# Nanobody design against a UPF0033 domain-containing protein

The target is a UPF0033 domain-containing protein from Alphaproteobacteria.

Target sequence: MNTVHVVDARGMRCPWPALRAAKAMRAHNEVLILADDPIAPGELEALASRRGWQYMTVDDSRGPAFMLVSGQIPQ

Starting nanobody (VHH), numbered sequentially along the chain: QLQLVESGGGLVQAGGSLRLSCTASGSAALMGWFRQGPGKEREFVAYILVSSGSTYYADSVKGRFTISRDNAKNTLYLQMNSLKSEDTAVYYCAARVSFGARGKVWGKGTRVTVSS

Computed backbone of the complex, before any changes:
Amino acid sequence: MNTVHVVDARGMRCPWPALRAAKAMRAHNEVLILADDPIAPGELEALASRRGWQYMTVDDSRGPAFMLVSGQIPQ
Amino acid sequence: QLQLVESGGGLVQAGGSLRLSCTASGSAALMGWFRQGPGKEREFVAYILVSSGSTYYADSVKGRFTISRDNAKNTLYLQMNSLKSEDTAVYYCAARVSFGARGKVWGKGTRVTVSS
Repeated sequence: MNTVHVVDARGMRCPWPALRAAKAMRAHNEVLILADDPIAPGELEALASRRGWQYMTVDDSRGPAFMLVSGQIPQ
Repeated sequence: QLQLVESGGGLVQAGGSLRLSCTASGSAALMGWFRQGPGKEREFVAYILVSSGSTYYADSVKGRFTISRDNAKNTLYLQMNSLKSEDTAVYYCAARVSFGARGKVWGKGTRVTVSS
């Protein structure tokens, strides 16, 4: 059973959460990003849109969390 | 109209184990478990991505709880080991029907009580 790769970008400001997420996605198909910069949600969603990745907010006890997923095309 | 029905809750001694089940009436992109303890806010426990089977867990349960799914039965499981009194809560199954869905679909919950 695979665990989702986690990128902890808490305490980082724009553009670093999105840059860290993009780097991780080169090696992983599913990445969970922790980020508390108020601008990060919009930047992560824009990144996902540009790359054709799926984006959603998810709950996490560590704070605001975002899932990016690549690869599968739904039918 | 995705529906989620939990089962398997009950009374268990600290250090014991319990397995929760959640049967879904349809497909989802993400399924998971949340819990609400006495006097507390509802909190995340675990997620599974349906397409890949990839999982992630809240720190408080990592190493003790295992989320899994039986695709043929459309059933989500939560295996809870090494239970502690702070695990006492109503456990809710939740699902996101698709990545674009705005909200979660929730089950009615199943109560887990861990006694000392």

All structures and binding changes described here are computational predictions, not measurements.

## 1. S51T

The binder is altered by S51T, in CDR2, and its predicted grip on the target stays as it was. Neither serine nor threonine makes a lasting contact with the target here, so the added methyl group appears to have little to act on. The starting design remains the reference, meaning the best design so far, on which each candidate is built and against which it is judged.

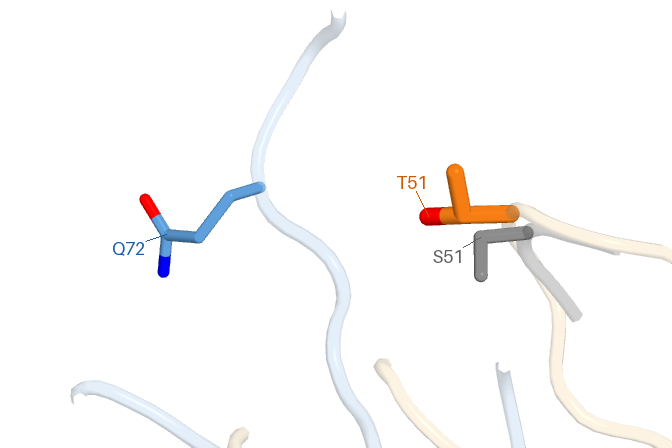
S51T near target Q72, with the old side chain in gray, the new one in orange and the target in blue. The close-ups each come from a single predicted structure, whose polar contacts are dashed; the discussion ignores those that don't recur across predictions.

## 2. A101S

With A101S in place, the binder is predicted to match the reference. This CDR3 alanine has no consistent partner on the target, and serine finds none either. A new hydroxyl generally needs a hydrogen-bond partner within reach to contribute to binding. The mutation is not kept.

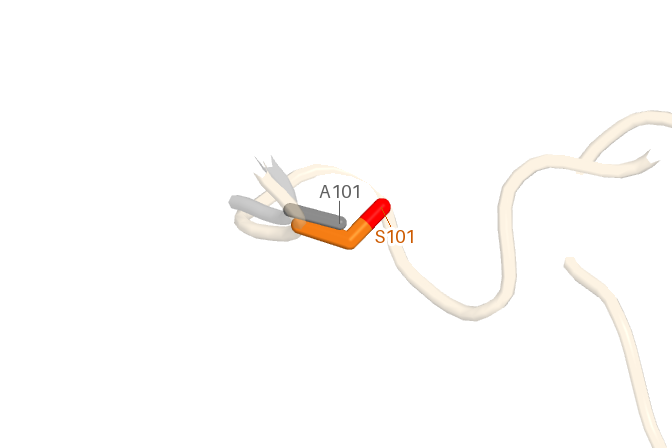
A101S, with no target residue near enough to be drawn.

## 3. L49N

The modelled effect of L49N on binding is negative. In the reference, this CDR2 leucine rests against target E30 and M67. With asparagine, the binder cannot be placed reliably on the target, so its new contacts are unknown. A polar amide is probably a poor substitute for leucine against methionine and the carbon stem of glutamate. L49 stays.

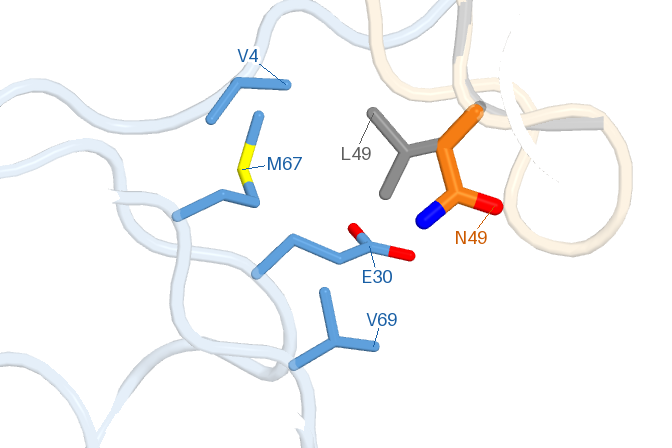
L49N overlaid on the reference pose, with target V4, E30, M67 and V69.

## 4. S52L

The expected effect of S52L on affinity is detrimental. Binder S52, in CDR2, forms a hydrogen bond with target E30, while the leucine candidate has no dependable binding geometry. Leucine cannot make that side-chain bond, and it needs much more room than serine. Either change could matter, and this candidate alone does not separate them. The reference keeps serine.

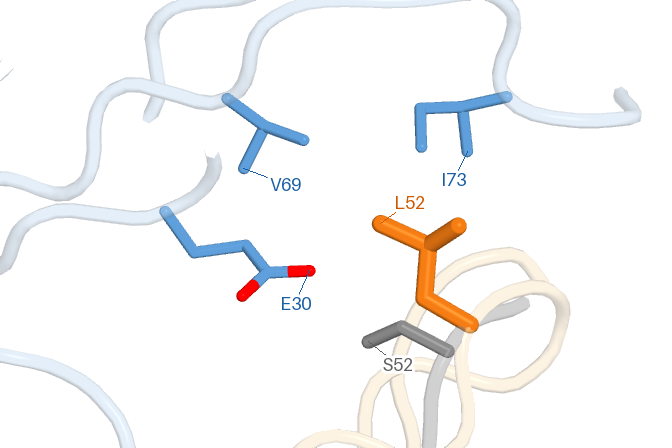
S52L with target E30, V69 and I73.

## 5. T55V

T55V leaves the binder's predicted hold on the target unchanged. At the end of CDR2, T55 lies against target M1, makes backbone-to-backbone hydrogen bonds with N2 and V4, and has a further hydrogen bond to the N2 backbone. Valine retains only the backbone pairing. That pairing seems to be the useful part, and both of these β-branched residues suit an extended backbone. The mutation is not carried forward.

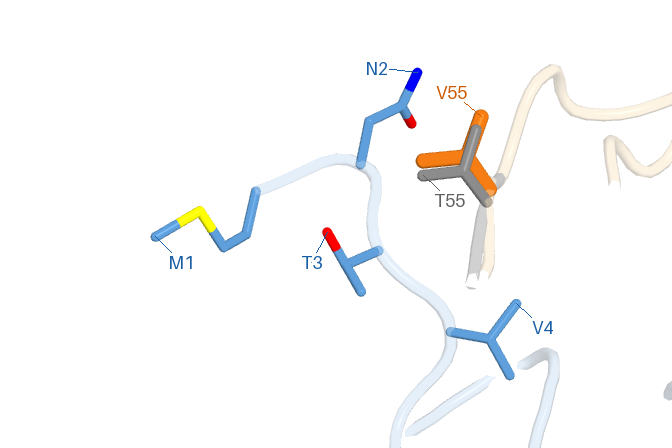
T55V beside target M1, N2, T3 and V4.

## 6. S54D

Computed binding places S54D below the reference. S54 is a second CDR2 serine hydrogen-bonded to target E30, and with aspartate the binder's position becomes uncertain. The likely reason is that a hydrogen-bond donor gives way to a negative charge right beside the target's own carboxylate, turning attraction into repulsion. S54 is retained.

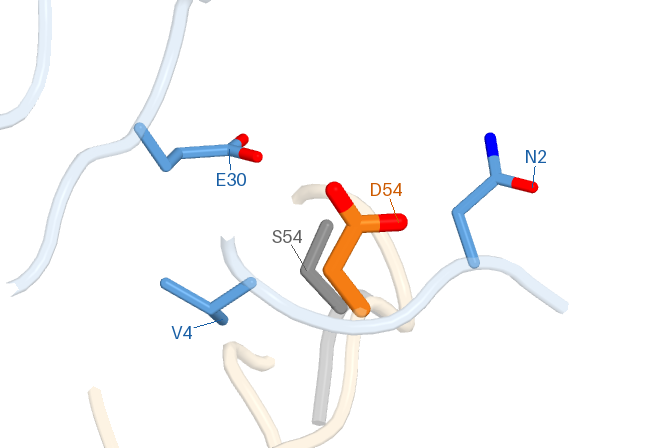
S54D with target N2, V4 and E30.

## 7. F99N

Altering the binder by F99N loosens its predicted grip. The CDR3 phenylalanine covers a patch formed by target Q54, M56 and V69, whereas the asparagine candidate yields no trustworthy arrangement of the complex. A small polar side chain presumably cannot replace a broad aromatic face on this largely nonpolar surface. The mutation is dropped.

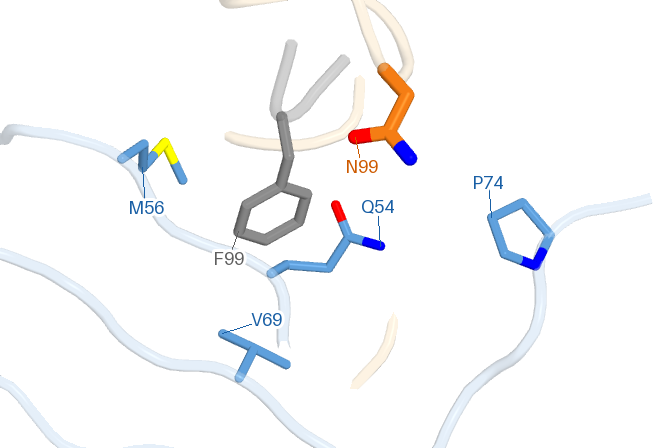
F99N superimposed on the reference pose, with target Q54, M56, V69 and P74.

## 8. Y47A

With Y47A in place, the binder is expected to underperform the reference. Y47, on the strand leading into CDR2, presses against target V58. How the alanine candidate sits on the target is unresolved, but a lone methyl group is unlikely to reach the valine and may leave a gap where the ring was. Tyrosine stays.

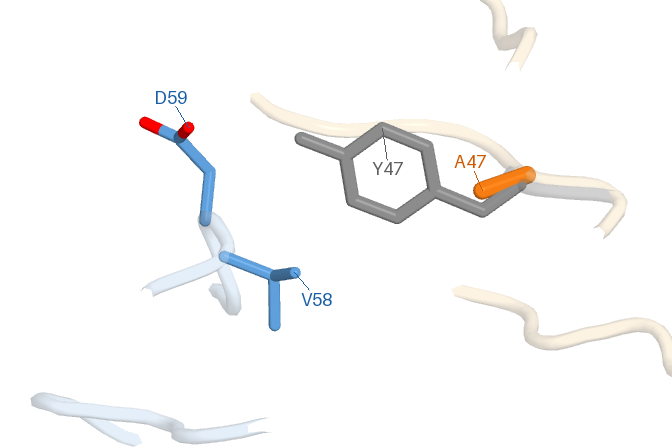
Y47A laid over the reference pose, with target V58 and D59.

## 9. L30I

The predicted effect of L30I on binding is neutral. Leucine and isoleucine both lean on target M56 from this CDR1 position, suggesting that either branching pattern supplies enough nonpolar surface. Elsewhere, binder K62 comes close to target R62. Two neighboring positive charges are usually unfavorable, but no net penalty shows here. The reference is unchanged.

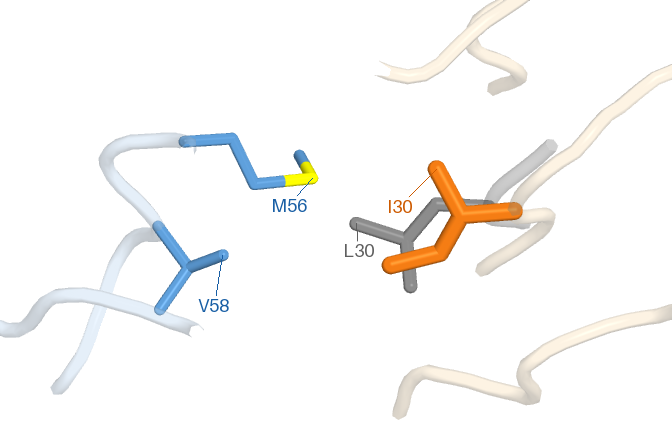
L30I with target M56 and V58.

## 10. S52G

No effect on affinity is expected from S52G. The serine's hydrogen bond to target E30 disappears, and glycine only grazes that residue. The bond therefore looks dispensable, which helps to interpret candidate 4: leucine more likely suffers from its bulk or nonpolar character than from the missing hydroxyl. S52 remains in the reference.

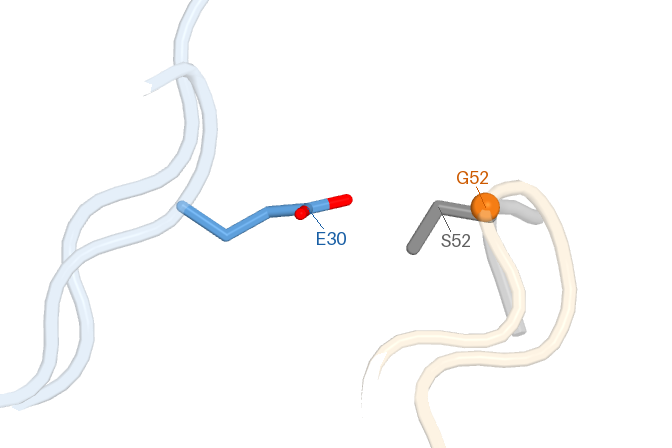
S52G next to target E30.

## 11. Y47H

Y47H leaves the modelled hold on the target about where it was. Histidine sits against target V58 just as tyrosine does, and binder K62 again approaches the like-charged target R62. Set beside Y47A, this suggests that position 47 needs a side chain large enough to reach the valine, and that either flat ring will serve. The mutation is not adopted.

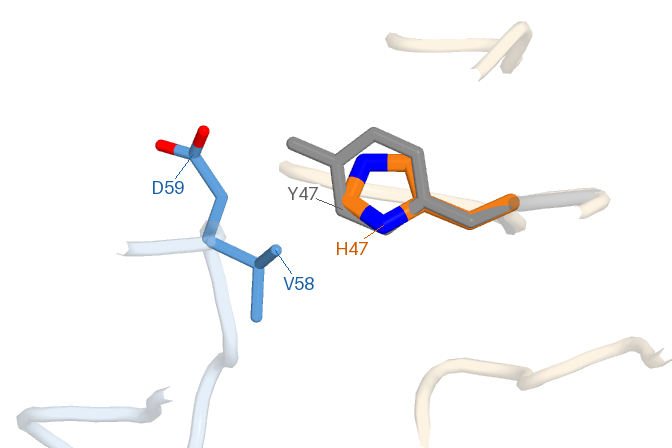
Y47H with target V58 and D59.

## 12. F99W

Predicted binding puts F99W above the reference. Tryptophan preserves the phenylalanine's contacts with target Q54, M56 and V69 and extends to Y55 and M67. The larger indole ring apparently covers more of the same patch on the target's strands. This fits the order of all three residues at position 99, with asparagine below phenylalanine and tryptophan above it. F99W is carried forward in the new reference.

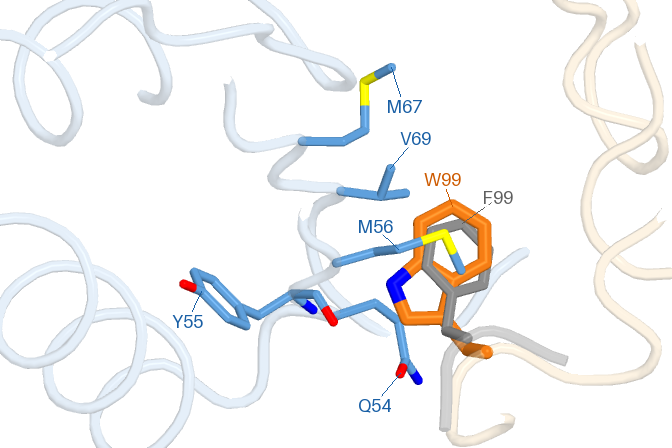
F99W with target Q54, Y55, M56, M67 and V69.

## 13. S98Y

The binder is next altered by S98Y, and its computed grip tightens. At this CDR3 position, serine and tyrosine alike only brush target M56. The one other change is that binder T55 loses its additional hydrogen bond to the backbone of target N2. These contacts do not explain the gain. S98Y joins F99W in the reference.

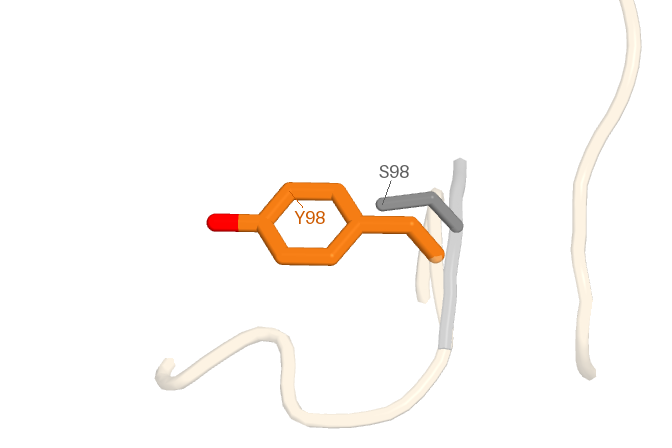
S98Y, with no target residue lying close enough to appear.

## 14. R96H

With R96H in place, the binder is predicted to perform on a par with the reference. In CDR3, R96 lies along target M56 and donates a hydrogen bond to the backbone of T57. Histidine keeps the methionine contact and gives up the bond. Neither that bond nor arginine's full positive charge seems essential, so the position may contribute mainly through packing. The mutation is not kept.

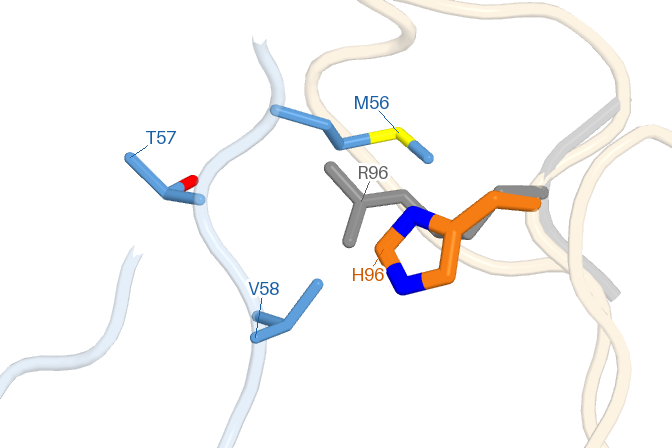
R96H with target M56, T57 and V58.

## 15. A29N

The computed effect of A29N on binding is strongly negative. A29, in CDR1, has no persistent contact with the target, and the asparagine candidate cannot be positioned with any certainty, so contacts offer no explanation. One possibility is that the larger polar side chain disturbs the shape of CDR1 or its fit against neighboring loops. Alanine stays.

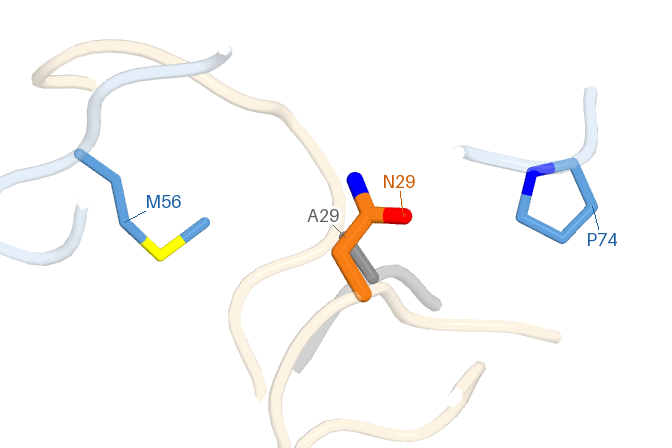
A29N with target M56 and P74.

## 16. R96W

R96W leaves the binder's predicted hold far tighter than that of the reference. Tryptophan gives up arginine's hydrogen bond to the target T57 backbone, but it packs against V58 as well as M56. Nearby contacts also shift: binder L30 moves from target M56 to M67, and binder G100 gains a backbone-to-backbone hydrogen bond with target Y55.

Histidine, which contacts only M56, is neutral here, so a ring alone does not appear sufficient. The gain plausibly comes from the indole's wider nonpolar reach together with the adjustments around it. R96W is carried forward.

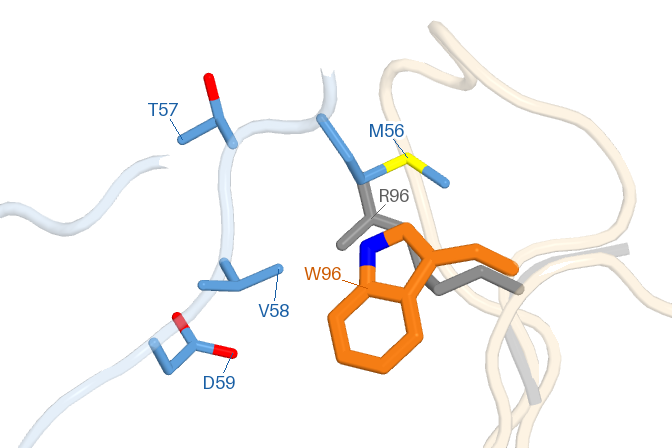
R96W with target M56, T57, V58 and D59.

## Final design

The best design overall carries R96W, S98Y and F99W, all in CDR3. It is predicted to bind far better than the starting nanobody, and its interface is modelled with confidence.

Final sequence: QLQLVESGGGLVQAGGSLRLSCTASGSAALMGWFRQGPGKEREFVAYILVSSGSTYYADSVKGRFTISRDNAKNTLYLQMNSLKSEDTAVYYCAAWVYWGARGKVWGKGTRVTVSS

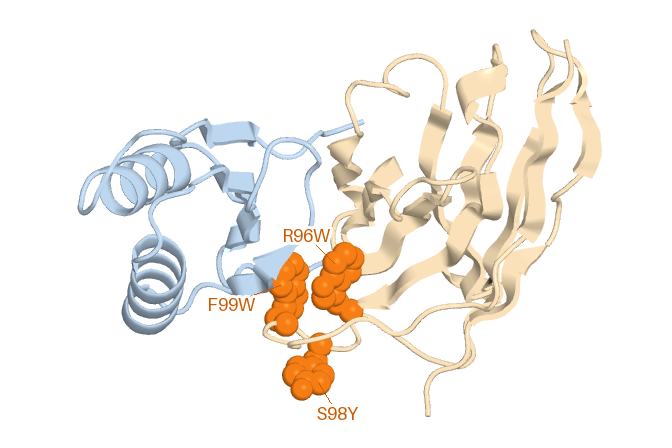
The whole final complex, with the target in pale blue, the binder in pale orange and the side chains changed by R96W, S98Y and F99W as orange spheres.

## What this target wants from a binder

Above all, the predictions favor large aromatic side chains over the nonpolar strand surface formed by target M56, V58, M67 and V69. In the final design, binder W96 covers M56 and V58, while W99 covers Q54, M56, M67 and V69. Tyrosine is also favored at binder position 98, though no steady contact accounts for it.

Around this center, the predictions favor keeping the existing packing. Binder L30 and L49 both meet target M67, and binder Y47 meets V58. Isoleucine at 30 and histidine at 47 are tolerated in the starting design, without a gain.

Polar contacts complete the modelled interface. Binder T55 pairs its backbone with target N2 and V4, even when replaced by valine, and binder G100 pairs with target Y55. Near target E30, small uncharged binder residues are favored: serine at 54, and serine or glycine at 52. Target D59 contacts binder F34 and F44 and forms a salt bridge with K104, while binder Y56 lies against target V4, V6, L32 and D60 and hydrogen-bonds to D60 and R62. No candidate varies these last four binder positions, so their preferences are untested.

The predictions argue against small or strongly polar replacements that remove packing, as in Y47A, L49N and F99N. They also disfavor leucine's bulk at 52, a negative charge at 54 and especially asparagine at 29, where the original alanine has no steady target contact yet appears worth keeping.